Designing an antibody Fv against a bacterial PIN domain protein

How can an antibody cover exposed nonpolar side chains while accommodating the charges among them? This site on a bacterial PIN domain-containing protein mixes leucines, prolines and aromatic rings with arginines and a glutamate, spread over helices and loops. All structures and binding outcomes here are computed, not measured.

Target sequence: MRALLDTHVFLWLQTVPERLGAHLDMLADPQTELLVSAASSWEIAVKYALGRLPLPESPERWTPERIRAIGAQPISIEHGHVLAVAALPRLHRDPFDRVLVAQALVLDATLTTADEVLTRYPARTLLVGGRA

Starting Fv: VH: QVQLVQSGAEVKKPGASVKVSCKAFGYTFTSRNIHWVRQAPGQGLEWVGWIRPSDGASNYAQKFQGRVTMTRDTSISTAYMELSRLRSDDTAVYYCARDALIELDLPIWGQGTMVTVSS VL: DIQMTQSPSSVSASVGDRVTIACRASESIEDDLNWYQQRPGKAPQLLIYAADRLQSGVPSRFSGSGSGTDFTLTINSLQPEDFATYYCQQDEEFPFTFGGGTKLEIK

Co-folded model of the target and the binder:
């Protein structure tokens, strides 16, 4: 399985992996290919600069280290990926999420997300993380 | 274990400045933002701003822009808030608070510093 | 700025009662809502984060619910130590803003 992580799921793996519940075993399985988009790195950098994402060090150092630590593959953003956003239904406005949905479609990957609204897009999704 | 300890109470005259300190213990000081929140006597809570200790970046509520300066000294794990051109309605308890890792809730608060502005 | 409106401003209740406090945001804040307890002369203490997640060490009689604009803090079976002022606060965007507070008093 090729799992494209949304930004929240990527962050949860670093901090509170127990929130992933039964899906943690699947994400930790060596047969599962973890993908992390440059869109998530971009979102992290923006939120950090705005003070909305506390990290122990700059995202320039933190994010690449954490991608490597979980054995994920960093995925570049290509023109074809971002242009595919134009065909998405207007279900919400988050541009980072919309790029991730488009990449999941183009790359034929499963978007692994904690956000229910993303499951309504035409990409294959896996909803993780329940509320207590 | 994890705690924020603030400087003592201050009495100031209108037009003066005050600098409140907030010393962090029990965690890596540069790993979290420090927020400042004030509370006038008998009133609610008002966010003043935050500072990121790792690089000194800060953000202030519009109301305080131009009068507040937030700084830190990473060698002694201490954040500072300086408020200038004080007026009587700046009389309040000033709290420092630390946010959570990844999330922006404020789980750790200092004990507060009373600043009294009176002529 | 996002305005937070809290109701009621005060409530009188007895030990053992169930109390509900409401908080409304002027625009959607998704689940970016925190609840704090403040006892007289003390700093606020975090109770609930992300609308419904209980902070470590907080008794299970406290619970939060809601999303979007309407949020609720519920205290089941009040204890003597629960008589304090409660604040909601949004962390969806800066500046952070707080509700006006709800003072919970012994009846």
């Amino acid at each position: 399985m090729r799992a494209l992580l949304d930004t929240h799921v990527f962050l949860w793996l670093q901090t509170v992996p127990e929130r992933l519940g039964a899906h943690l075993d699947m994400l930790a399985d060596p047969q599962t290919e973890l993908l992390v988009s440059a869109a998530s790195s971009w979102e992290i950098a923006v939120k950090y600069a705005l003070g909305r994402l506390p990290l122990p060090e700059s995202p320039e150092r933190w994010t690449p280290e954490r991608i490597r630590a979980i054995g994920a593959q960093p995925i570049s953003i290509e023109h074809g990926h971002v242009l595919a956003v134009a065909a998405l239904p207007r279900l919400h406005r988050d541009p980072f999420d919309r790029v991730l949905v488009a990449q999941a479609l183009v790359l034929d990957a499963t978007l692994t997300t904690a956000d229910e609204v993303l499951t309504r897009y035409p990409a294959r999704t896996l909803l993780v993380g329940g509320r207590a | 274990q994890v705690q924020l300890v603030q400087s003592g109470a201050e009495v100031k005259k209108p037009g003066a400045s005050v600098k409140v300190s907030c010393k962090a213990f029990g965690y890596t000081f540069t790993s979290r933002n420090i927020h400042w929140v004030r509370q006038a006597p008998g009133q609610g809570l008002e966010w003043v701003g935050w500072i990121r200790p790792s690089d000194g970046a800060s953000n202030y509520a519009q109301k305080f822009q131009g009068r507040v300066t937030m700084t830190r000294d990473t060698s002694i794990s201490t954040a500072y808030m300086e408020l200038s051109r004080l007026r009587s309605d700046d009389t309040a308890v000033y709290y420092c608070a630390r946010d959570a890792l990844i999330e922006l809730d404020l789980p750790i608060w200092g004990q507060g510093t009373m600043v009294t502005v009176s002529s | 700025d996002i305005q937070m409106t809290q109701s009621p401003s005060s409530v009188s209740a007895s030990v053992g009662d169930r109390v509900t406090i409401a908080c409304r945001a002027s625009e959607s804040i998704e689940d970016d809502l925190n609840w704090y307890q403040q006892r007289p002369g003390k700093a606020p203490q975090l109770l609930i984060y992300a609308a419904d997640r209980l902070q470590s060490g907080v008794p299970s009689r406290f619970s939060g619910s809601g999303s979007g604009t309407d949020f609720t803090l519920t205290i089941n079976s009040l204890q003597p130590e629960d008589f304090a002022t409660y604040y909601c606060q949004q962390d969806e965007e800066f500046p952070f803003t707080f509700g006006g507070g709800t003072k919970l008093e012994i009846k």

Numbering is sequential along each chain. Each variant is made from and compared with the template, the best design so far. The first template is the starting Fv, which cannot be placed confidently on the target.

Would VH Ser31Leu + Arg52Met be expected to raise or lower binding? Lower it, most likely. Polar side chains in CDR-H1 and CDR-H2 become nonpolar, but neither design docks reliably, so contacts cannot explain the decline.

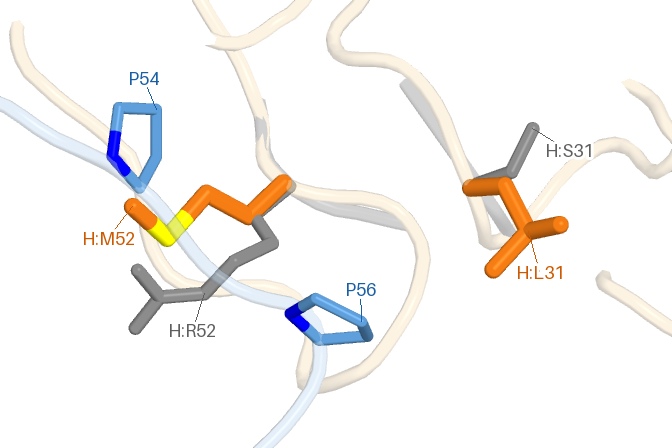
VH Ser31Leu + Arg52Met near target Pro54 and Pro56, with the old binder laid onto the new pose, old side chains gray, new ones orange and target residues blue. In every panel, a dashed line is a polar contact in that particular model; the discussion ignores those that don't recur across predictions.

Does VH Leu104Tyr + VL Arg53Asp improve predicted binding? No, it worsens it. CDR-H3 gains an aromatic ring and CDR-L2 reverses a charge, again without a dependable structure to interpret.

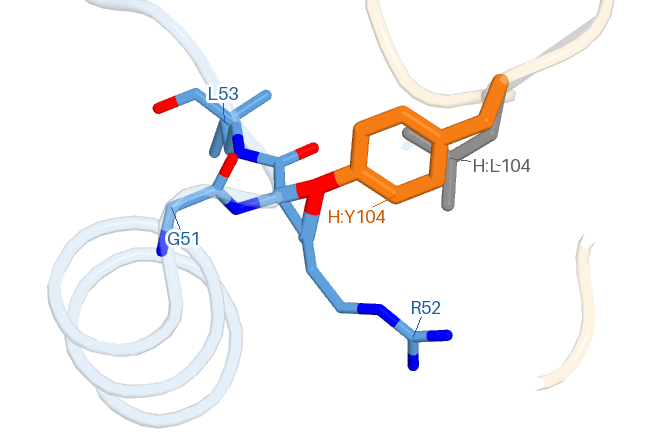
VH Leu104Tyr near target Gly51, Arg52 and Leu53, with the old binder laid onto the new pose.

VH Leu101Val + Ile102Phe + Leu104Asp: keep or toss? Toss; predicted binding worsens. The edits reshape a nonpolar stretch of CDR-H3 and add a charge, but the binding mode remains uncertain, as does the cause.

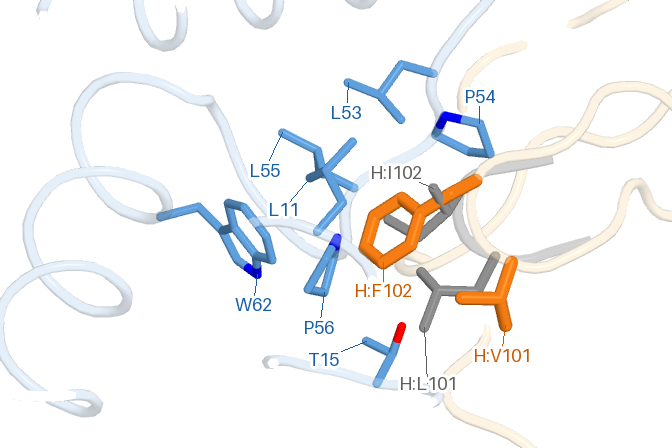
VH Leu101Val + Ile102Phe near target Leu11, Thr15, Pro54 and Trp62.

Is VL Asp52Trp + Arg53Trp predicted to improve on the template? Yes, and it becomes the new template. The Fv now docks convincingly, with VL Trp52 against target Arg131 and VL Trp53 against target Arg19. Broad indole rings suit arginine's flat, charged end and aliphatic stem, which plausibly explains the gain, though neither CDR-L2 edit is tested alone.

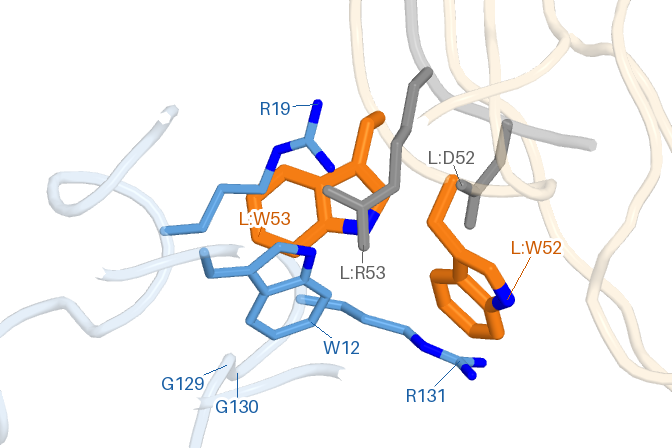
VL Asp52Trp + Arg53Trp near target Trp12, Arg19 and Arg131.

Is VL Tyr49Trp + Phe94Gln likely to strengthen binding? No, it probably weakens it greatly. In the template, framework residue VL Tyr49 grazes target Arg19, while VL Phe94 in CDR-L3 rests on target Gly51 and Arg52. The variant has no reliable placement. Losing the phenyl ring may be responsible, although the bulkier tryptophan could contribute.

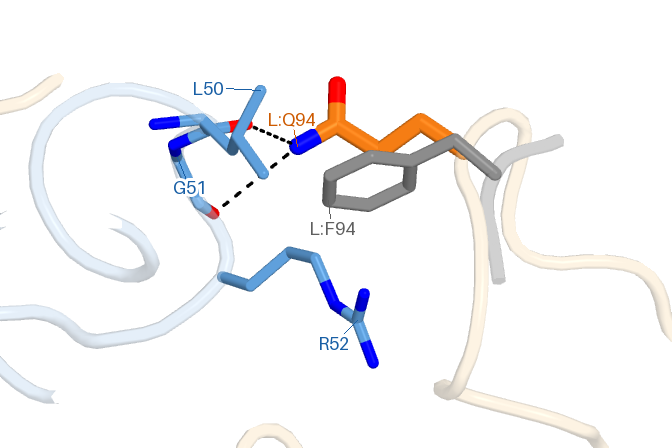
VL Phe94Gln near target Leu50, Gly51 and Arg52.

Does VH Leu101Ile + Ile102Phe build on the template's predicted binding or undermine it? It undermines it severely. VH Leu101 ordinarily touches target Thr15, Leu55 and Pro56, while VH Ile102 sits against target Leu11, Thr15 and Leu53 and shares a backbone hydrogen bond with Pro54. Docking becomes uncertain even though both replacements are hydrophobic, suggesting that shape matters here.

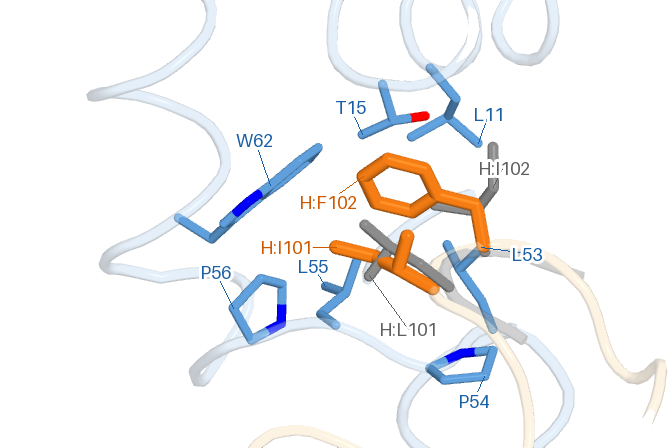
VH Leu101Ile + Ile102Phe near target Leu11, Thr15 and Leu53 through Pro56.

Would VH Asn33Gln + VH Leu101Glu + VL Ile29Val be expected to raise or lower binding? Neither; it likely stays about the same, and the template stands. In CDR-H1, VH Gln33 turns a glancing contact with target Gly51 into a hydrogen bond to its backbone. VH Glu101 keeps target Thr15 but loses Leu55 and Pro56, so gain and loss may cancel. VL position 29 makes no lasting contact either way.

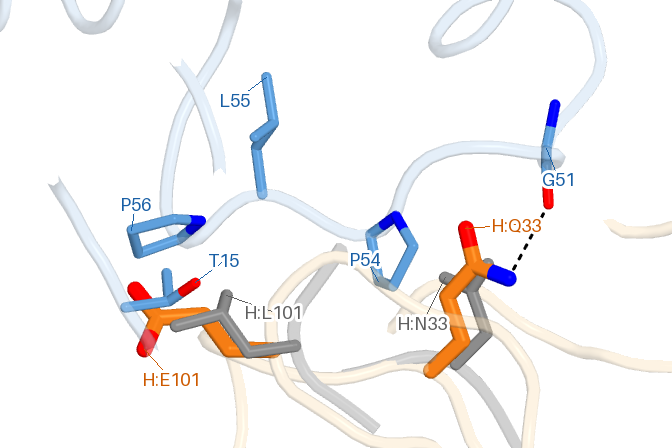
VH Asn33Gln + Leu101Glu near target Thr15, Gly51, Leu55 and Pro56.

Does VH Asn33Gln + VH Asp99Asn + VL Phe96Leu improve predicted binding? Yes, and all three edits carry forward. VH Gln33 bonds to the target Gly51 backbone and also meets Pro54. VH position 99 stays against that proline but sheds its charge, which may suit a nonpolar ring. VL position 96 has no steady contact before or after. Elsewhere, VH Leu101 loses target Leu55 and VH Ile102 loses target Leu53. No single edit can claim the gain.

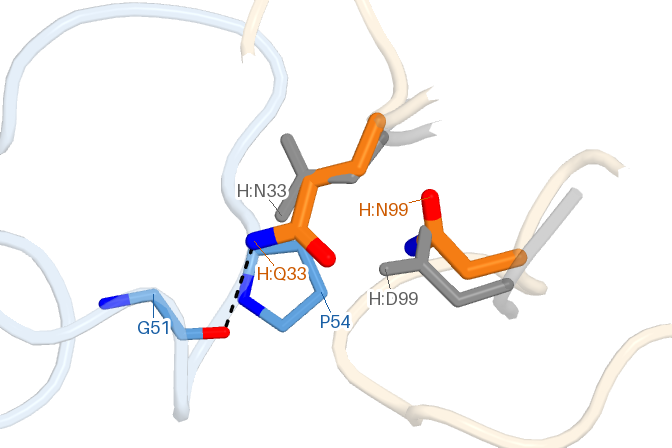
VH Asn33Gln + Asp99Asn near target Gly51 and Pro54.

VH Asn99Gln + VL Phe94Tyr: keep or toss? Toss; predicted binding falls sharply. An extra methylene enlarges the residue beside target Pro54, and a hydroxyl extends the ring beside target Gly51 and Arg52. No trustworthy pose remains, perhaps because one or both positions have little spare room.

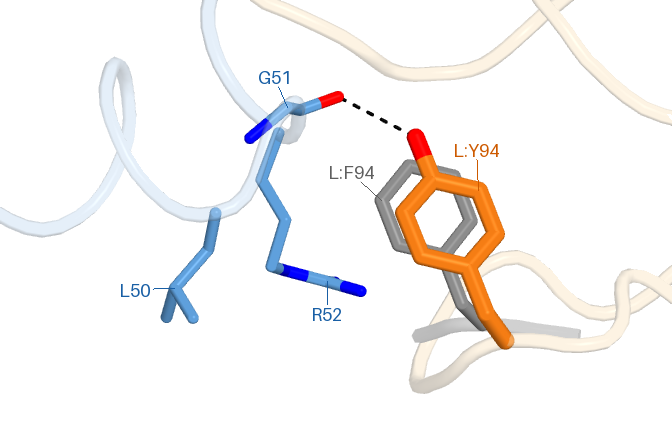
VL Phe94Tyr near target Leu50, Gly51 and Arg52.

Is VH Arg52Met + VL Phe94Leu predicted to improve on the template? No, it is a large step backward. VH Arg52 lies against target Tyr48 and hydrogen-bonds to its backbone, a bond methionine's side chain cannot donate. Leucine also removes the flat ring facing target Gly51 and Arg52. Either loss could explain why the Fv no longer docks clearly.

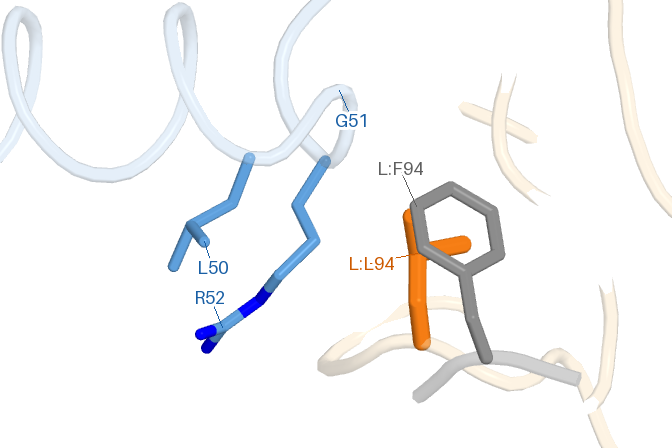
VL Phe94Leu near target Leu50, Gly51 and Arg52.

Is VH Arg52Trp + Ile102Ser likely to strengthen binding? No, it probably makes it far weaker. The arginine that bonds to target Tyr48 is gone again, and small, polar serine seems a poor substitute for isoleucine against target Leu11 and Thr15. The new pose is too uncertain to separate these explanations.

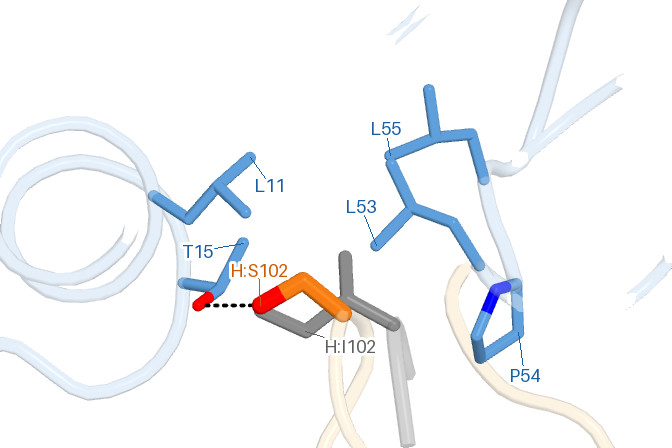
VH Ile102Ser near target Leu11, Thr15, Leu53 and Pro54.

Does VH Ser54Phe + VL Tyr49Gly build on the template's predicted binding or undermine it? It simply keeps pace, and is not carried forward. In CDR-H2, VH position 54 trades a faint touch on target Tyr48 for packing against Glu57 and Ser58. VL position 49 loses target Arg19, while VH Ile102 regains target Leu53. These changes may offset one another.

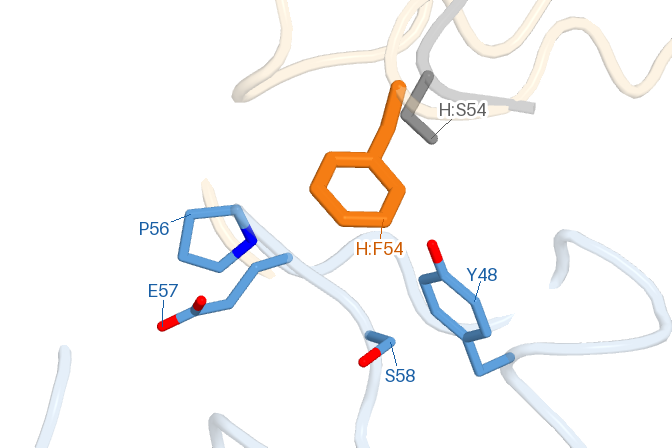
VH Ser54Phe near target Tyr48, Glu57 and Ser58.

Would VH Leu101Glu + Asp105Arg be expected to raise or lower binding? Raise it, most likely, making this the template. VH Glu101 keeps target Thr15 but releases Pro56, and VH Arg105 brushes target Val16 where aspartate had no stable contact. VH Ile102 gives up target Leu11 and its backbone bond to Pro54 but gains Leu53, Leu55 and Trp62. The benefit may therefore be indirect, through a better nonpolar fit for CDR-H3.

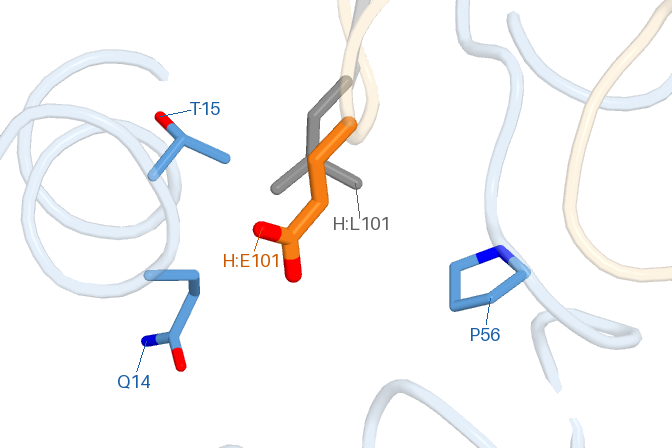
VH Leu101Glu near target Gln14, Thr15 and Pro56.

Does VH Asn99Asp + VH Glu101Leu + VL Trp52Asp improve predicted binding? No, it worsens it. VH Asp99 still meets target Pro54, VH Leu101 adds target Leu55 and Pro56, and VL Asp52 replaces ring packing on target Arg131 with a salt bridge. VH Gln33 gains packing on target Gly51, while VH Ile102 recovers target Leu11 and its backbone bond but loses Leu55 and Trp62. The new contacts apparently fail to repay what is lost, though the three reversions cannot be judged separately.

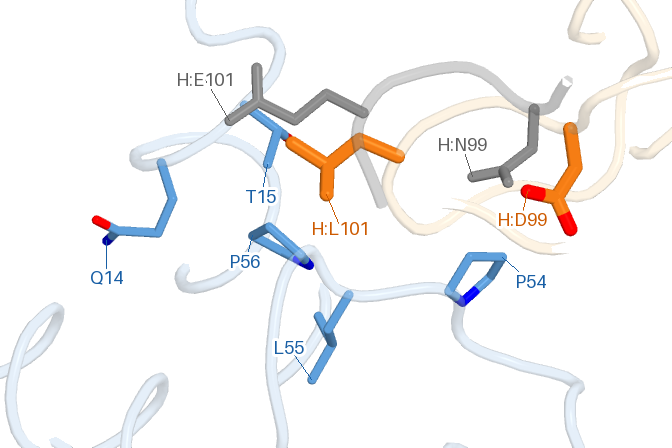
VH Asn99Asp + Glu101Leu near target Thr15, Pro54, Leu55 and Pro56.

The best design overall carries VH Asn33Gln + Asp99Asn + Leu101Glu + Asp105Arg and VL Asp52Trp + Arg53Trp + Phe96Leu. Its interface is modelled confidently, and it is predicted to bind far better than the start.

Final Fv: VH: QVQLVQSGAEVKKPGASVKVSCKAFGYTFTSRQIHWVRQAPGQGLEWVGWIRPSDGASNYAQKFQGRVTMTRDTSISTAYMELSRLRSDDTAVYYCARNAEIELRLPIWGQGTMVTVSS VL: DIQMTQSPSSVSASVGDRVTIACRASESIEDDLNWYQQRPGKAPQLLIYAAWWLQSGVPSRFSGSGSGTDFTLTINSLQPEDFATYYCQQDEEFPLTFGGGTKLEIK

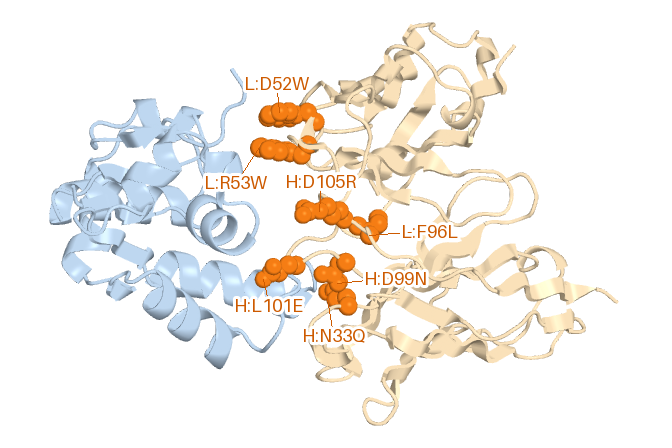
The final complex, with the target pale blue, the binder pale orange and side chains that differ from the start as orange spheres.

The predictions favor a binder that surrounds the target loop from Gly51 to Pro56. Branched, nonpolar VH Ile102 fits among target Thr15, Leu53, Leu55, Pro56 and Trp62, with VH Leu104 covering target Arg52 and Pro54. Neutral amides at VH 33 and 99 meet that proline, and aromatic VH Trp50 and VL Phe94 lie against target Gly51. Around this core, the predictions favor VH Arg52 bonding to the target Tyr48 backbone, tryptophans at VL 52 and 53 facing target arginines, and VH Glu101 together with Arg105. They argue against replacing VH Arg52, VH Ile102 or VL Phe94, even conservatively: every variant that does so fares worse, although each also carries other edits.